Biochemist: What are the target and the starting design, and how do they sit together?

The target is a Rap-GAP domain-containing protein: LRTQASDLIMKYDEHVLTDTYKIGVIYQKMGQVSEESLFGNVGHSAAMEEFLNFLGGRVKLKNFTGFRGGLDTKFDQTGVDSVYSEFKGQKVMFHVSTLLPHSESDAQQLQRKRHIGNDIVSIIFQEDNTPFIPNMVASNFLHAYIVVQPIKRVCVTAREDVPNFGPPLPHPPIFKKGPAFRDFLFAKMINAELSCYKSNKFSELEDRTRSALLESLFQDL

The starting design is an 86-residue minibinder: QNLKGLGVSDEELKQLFKFALIIKDLIDKGIPLDDKHLKEIAAAKFRLSDIANYAKSKGADDEAMMIWMLLQVLERLEDEQFRRNQ

Structural biologist: All structures here are computed models, and the binding outcomes are predictions drawn from them, not measurements. The binder uses three helices. The first lays F17 and L21 against helical target residues, including L8, L214 and F218. The second reaches target K74, F75 and R114. The third sets M65, M66 and W68 against a largely hydrophobic surface, then runs on toward target K22 and R68.

Biochemist: Take D35S, in the binder's second helix. What does the aspartate touch?

Structural biologist: It forms a salt bridge with target K74 and rests against F75, both in a loop. Serine is predicted to weaken binding. The variant cannot be placed reliably on the target, so losing the charge pair is only a possible explanation.

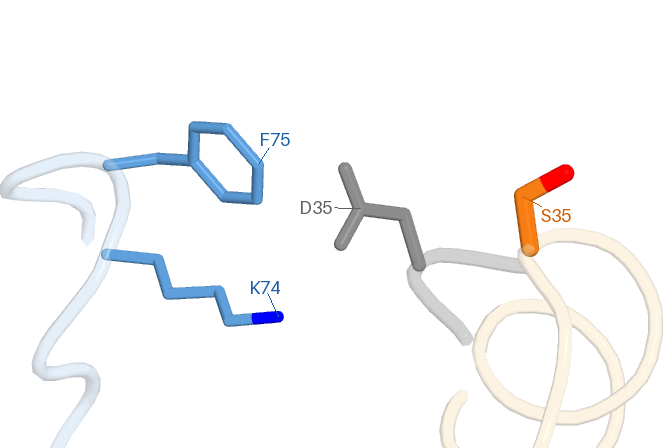
Binder change D35S near target K74 and F75, with the old side chain gray, the new one orange and target residues blue. The close-ups each come from a single predicted structure, whose polar contacts are dashed; the text follows the consensus of the predictions, so the two can differ.

Biochemist: What about F46N, further along that helix?

Structural biologist: The phenylalanine lies against target R114. This change is expected to enhance affinity, and the variant becomes the current lead. Asparagine keeps that contact, while hydrogen bonds appear from binder K45 to the target's G70 backbone and from binder R76 to target T18. A smaller, polar residue may suit this charged surface and let its neighbors settle.

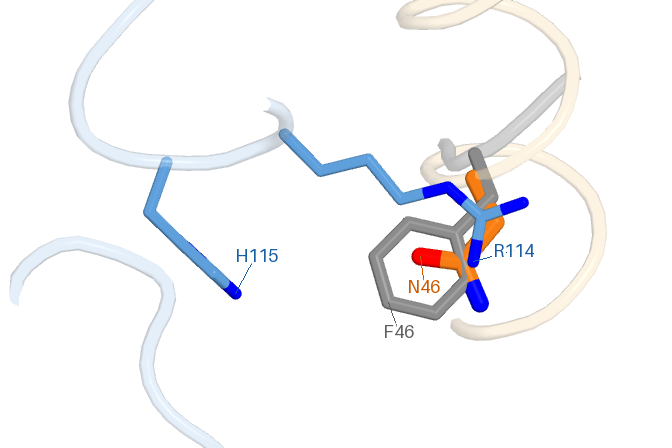
Binder change F46N, with target R114 and H115.

Biochemist: And E78Q, in the third helix?

Structural biologist: E78 lies against target R68 and forms a salt bridge with it. Predicted binding is essentially unchanged, so the current lead stays. Glutamine only grazes R68, which suggests that this salt bridge is dispensable here, perhaps because binder D79 can pair with the same arginine.

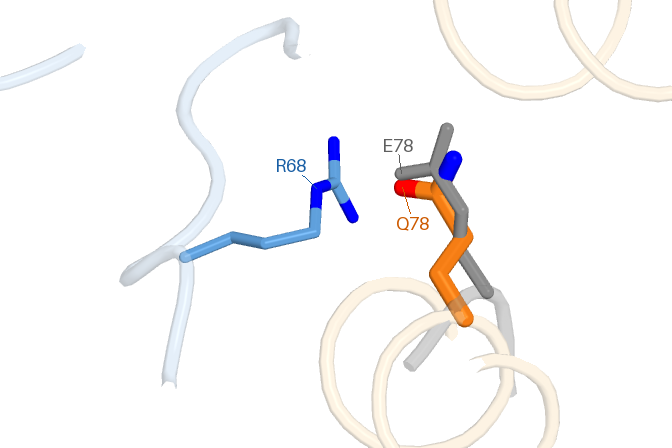
Binder change E78Q, with target R68.

Biochemist: How does K45L fare?

Structural biologist: K45 donates that hydrogen bond to the target's G70 backbone. The leucine variant is expected to be a weaker binder. Leucine merely brushes target R114 and has no side-chain donor for G70. Binder N46 gains a hydrogen bond to R114, apparently too little to compensate.

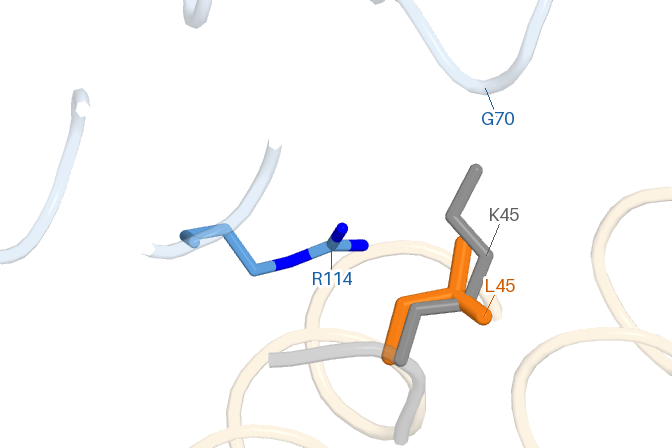
Binder change K45L, with target G70 and R114.

Biochemist: What happens with E75Y?

Structural biologist: Binder E75 makes a salt bridge with K22, on a target strand, and touches target G70. The result is a large predicted loss. Tyrosine still contacts both, but cannot supply the negative charge that the lysine probably favors. Binder R76 also loses its bond to target T18.

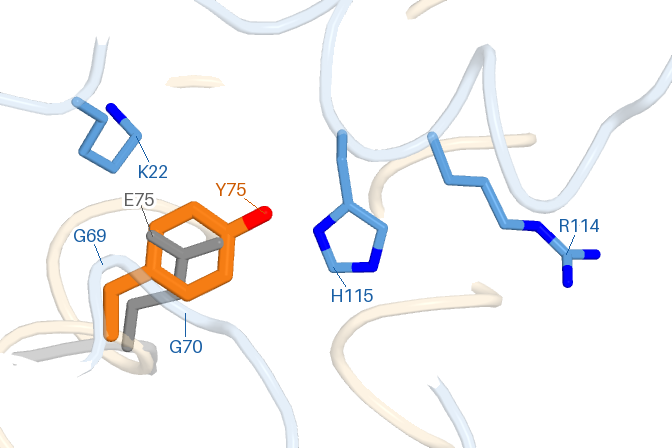
Binder change E75Y, with target K22, G69, G70, R114 and H115.

Biochemist: And K45I?

Structural biologist: This again replaces the lysine that bonds to the target's G70 backbone. Predicted binding is greatly reduced, and no dependable arrangement of the complex emerges. Like leucine, isoleucine cannot make that bond, and its branching near the backbone suits helices less well, though neither cause is established.

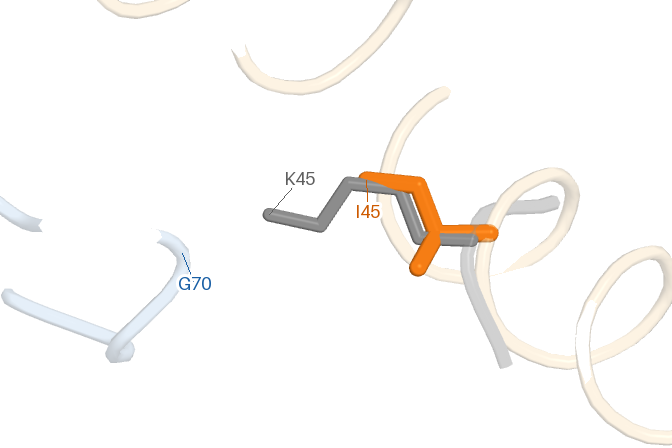
Binder change K45I, with target G70.

Biochemist: R76D reverses a charge in the third helix. What does the arginine do?

Structural biologist: It hydrogen-bonds to target T18. Aspartate is predicted to strengthen binding, so it joins N46 in the current lead. D76 sits against target H15 and hydrogen-bonds to it, while binder N53, K56 and V73 gain contacts with target K113, S139 and K11, respectively. A short acid plausibly fits better beside a target helix bearing histidine and lysine.

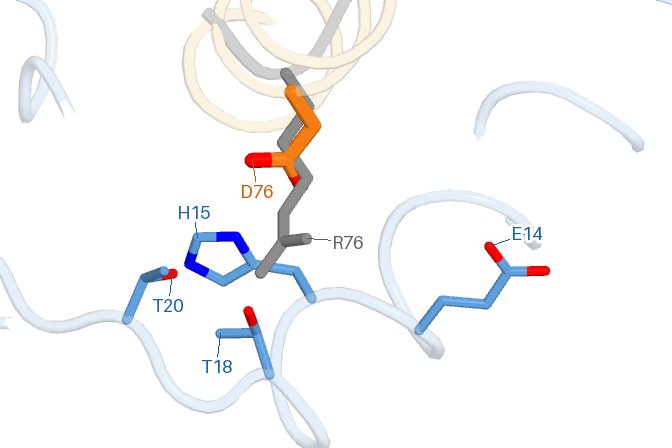
Binder change R76D, with target E14, H15, T18 and T20.

Biochemist: What of A42R, in the second helix?

Structural biologist: The alanine has no consistent contact with the target. Predicted binding is improved, and R42 is carried forward with N46 and D76. The arginine reaches a target loop, lying against D72 and hydrogen-bonding to the G70 backbone, while binder K45 gives up its own bond there. That added reach seems to outweigh having the positive charge of target R68 nearby.

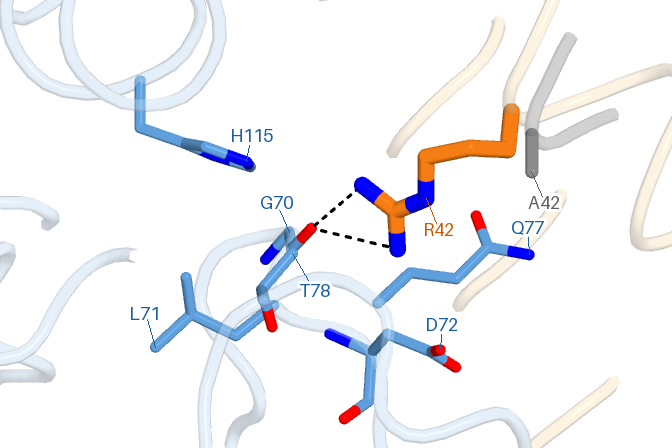
Binder change A42R, with target G70, L71, D72, Q77, T78 and H115.

Biochemist: How does D35T compare with the current lead?

Structural biologist: D35 still pairs with target K74 and touches F75. Threonine is expected to reduce affinity sharply. It keeps the F75 contact but loses the salt bridge. Taken with the serine variant, this suggests that a small hydroxyl side chain cannot stand in for the charge.

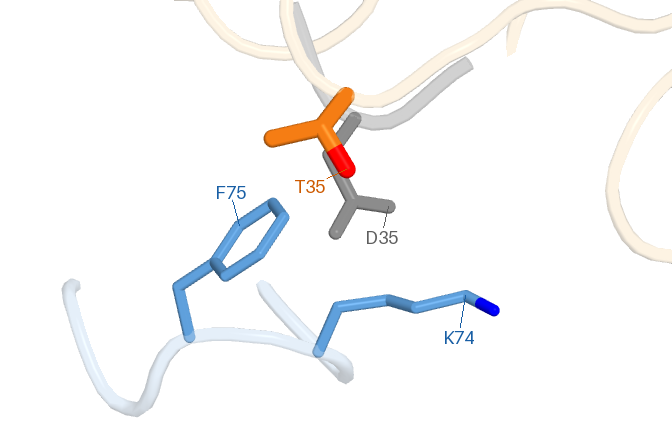
Binder change D35T, with target K74 and F75.

Biochemist: And N46L?

Structural biologist: N46 rests against target R114. The leucine variant is expected to be a much weaker binder. Leucine hardly reaches R114, binder S49 loses its contact there, and binder R42 leaves target G70 and D72 for Q77. Since asparagine is favored over both phenylalanine and leucine, polarity probably matters here, perhaps by keeping the neighbors in position.

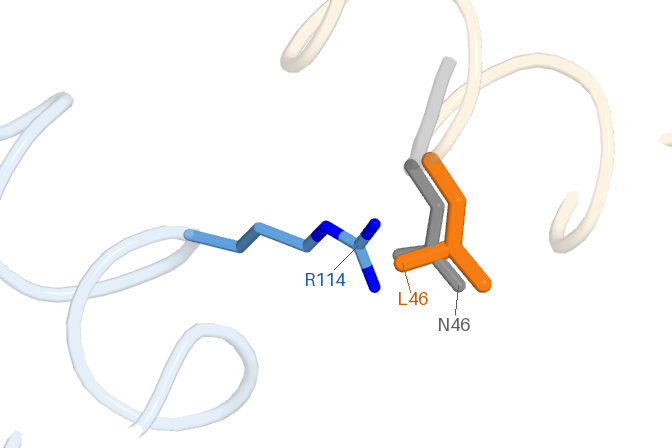
Binder change N46L, with target R114.

Biochemist: What does E75Q do?

Structural biologist: The glutamate contacts target G70 and K22, forming a salt bridge with the lysine. Glutamine gives a predicted loss. It keeps the G70 contact and hydrogen-bonds to K22, but binder V73 and L77 slip away from target K11. With both neutral replacements disfavored, the charge itself seems to count.

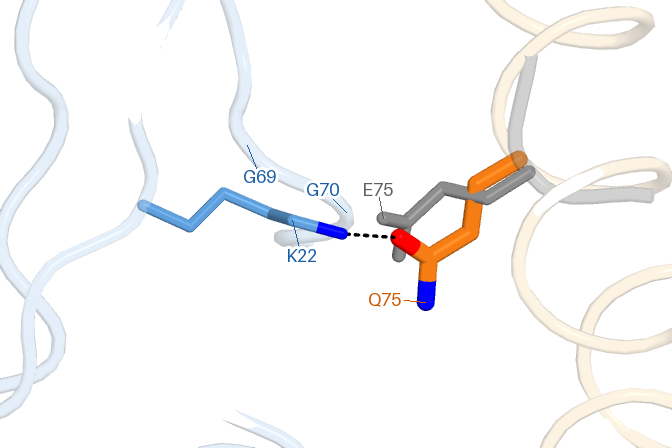
Binder change E75Q, with target K22, G69 and G70.

Biochemist: And L77A, on the same helix?

Structural biologist: L77 leans on target K11. Alanine is predicted to weaken binding greatly. The model leaves the binder's placement uncertain, so I cannot describe new contacts. Leucine may cover the hydrocarbon part of the lysine or support the binder's own fold, and a methyl group would do little of either.

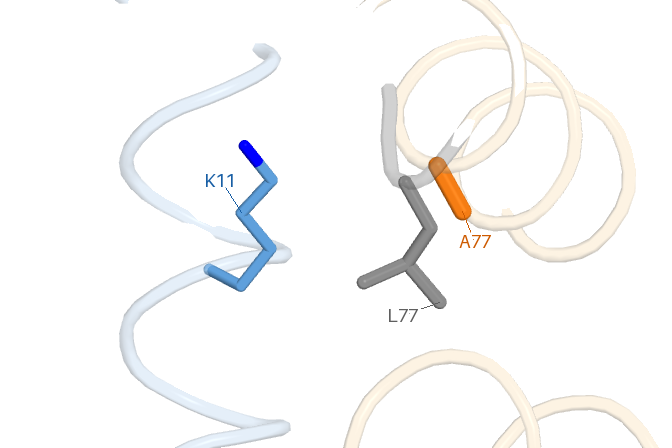
Binder change L77A, with target K11.

Biochemist: What about M69Q?

Structural biologist: M69, in the third helix, nestles against target Y12 and R210. Predicted binding is substantially reduced. Glutamine touches target I9 and Y12 but no longer R210, and binder M65 and Q72 lose contact with target F141 and H15, respectively. The lengths are similar, so the likely problem is a polar amide in largely hydrophobic surroundings.

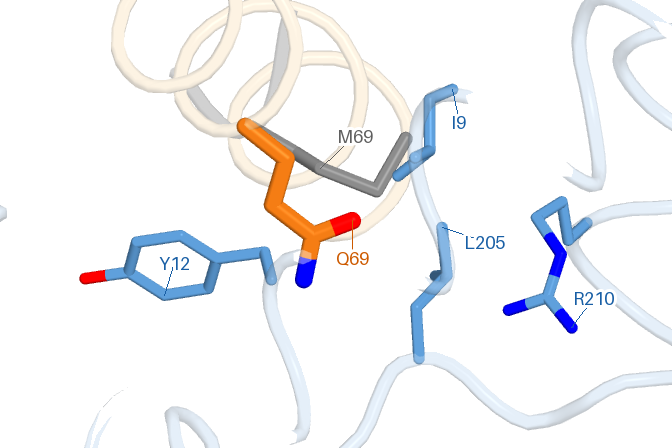
Binder change M69Q, with target I9, Y12, L205 and R210.

Biochemist: How does D76W turn out?

Structural biologist: D76 touches target H15 and hydrogen-bonds to it. Tryptophan is expected to reduce affinity considerably. It also bonds to H15 and spreads across target L8, K11 and Y12, yet binder W68 loses contact with Y12, and binder Q72 with H15. Its bulk may displace those neighbors, and the negative charge is gone. Touching more of the target need not improve a prediction.

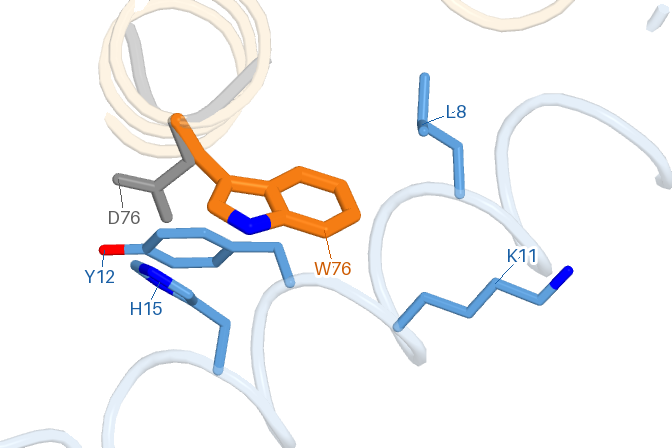
Binder change D76W, with target L8, K11, Y12 and H15.

Biochemist: And E78A?

Structural biologist: E78 retains its packing and salt bridge with target R68. Alanine brings a large predicted loss and scarcely touches the arginine. Glutamine also gave up the bridge, without a predicted cost, so the contacts do not explain the difference. A longer polar side chain may matter, or the bridge may count for more now that binder R42 is near R68.

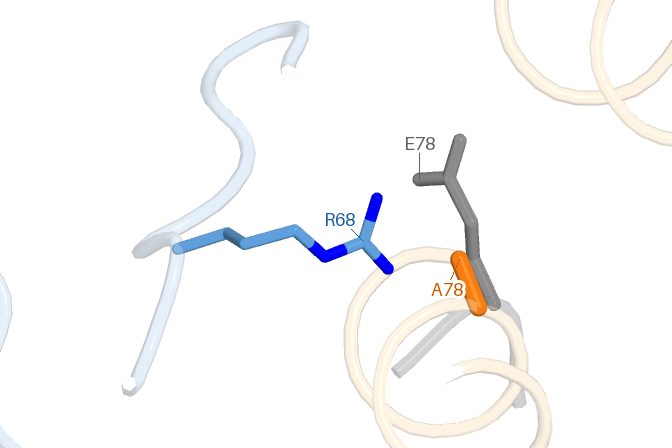
Binder change E78A, with target R68.

Biochemist: What happens with A20K, in the first helix?

Structural biologist: A20 sits against target L8. The lysine variant is expected to be a far weaker binder. The binder shifts on the target, K20 meets target D220 instead, and binder L21 loses target Q4 and L8. A long, charged side chain probably cannot fit the hydrophobic spot that alanine occupies.

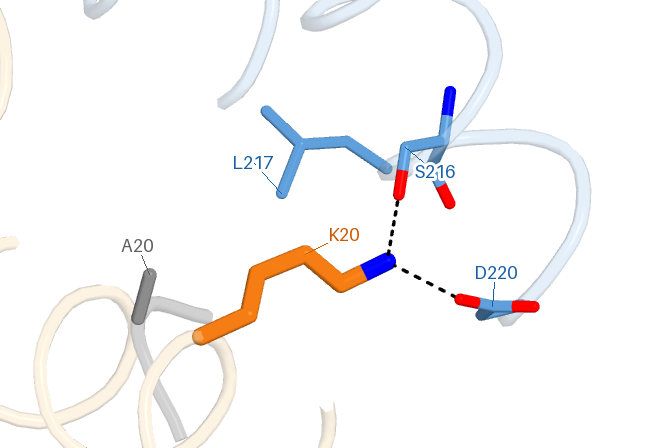
Binder change A20K, with the old binder overlaid on the new pose and target S216, L217 and D220 drawn.

Biochemist: And F82H, toward the end of the third helix?

Structural biologist: F82 lies against T65 and R68 in a target loop. Histidine is predicted to weaken binding. It keeps those contacts and adds hydrogen bonds to the backbone of target F64, T65 and G66, so the contacts alone do not account for the result. Those bonds may merely replace bonds to water, while phenylalanine offers a larger nonpolar face.

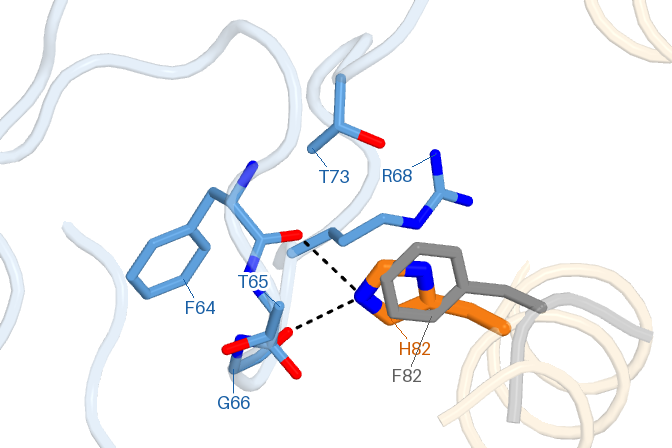
Binder change F82H, with target F64, T65, G66, R68 and T73.

Biochemist: Which design comes out best overall?

Structural biologist: The one carrying A42R/F46N/R76D. It is expected to be a much stronger binder than the starting design, and its interface is modeled with confidence.

Its sequence is: QNLKGLGVSDEELKQLFKFALIIKDLIDKGIPLDDKHLKEIRAAKNRLSDIANYAKSKGADDEAMMIWMLLQVLEDLEDEQFRRNQ

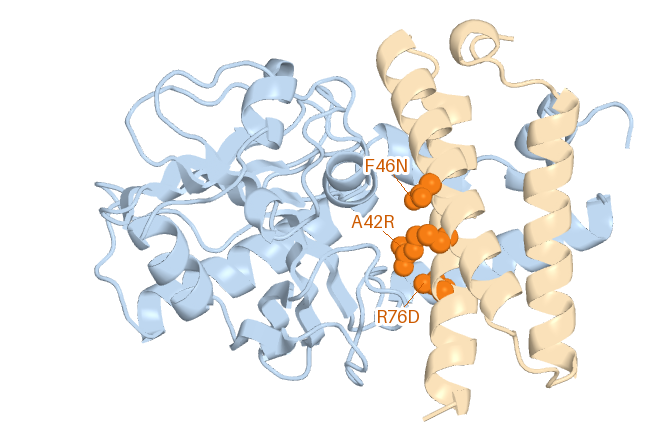
The final complex, with the target pale blue, the binder pale orange and side chains that differ from the start as orange spheres.

Biochemist: So what does this target want from a binder?

Structural biologist: The predictions favor a hydrophobic center with well-placed polar groups around it. Binder F17, L21, M65, M66 and W68 cover a surface including target L8, Y12, F141, F202 and L214, although none of those binder positions is varied here. Around them, the models prefer a small A20 against target L8, and nonpolar M69, L77 and F82 against target Y12, K11 and R68, respectively.

They also favor acids at binder positions 35, 75 and 76, facing target K74, K22 and H15. Position 42 suits an arginine reaching the target's G70 backbone, and position 46 a compact amide beside target R114. Position 78 does best with glutamate, though glutamine is tolerated before R42 and D76 are added. Lysine beats leucine and isoleucine at 45, a comparison likewise made without those two changes.

The predictions argue against neutralizing binder positions 35 or 75, putting bulky residues at 20 or 76, making 46 hydrophobic, making 69 or 82 more polar, and trimming 77 or 78 to alanine.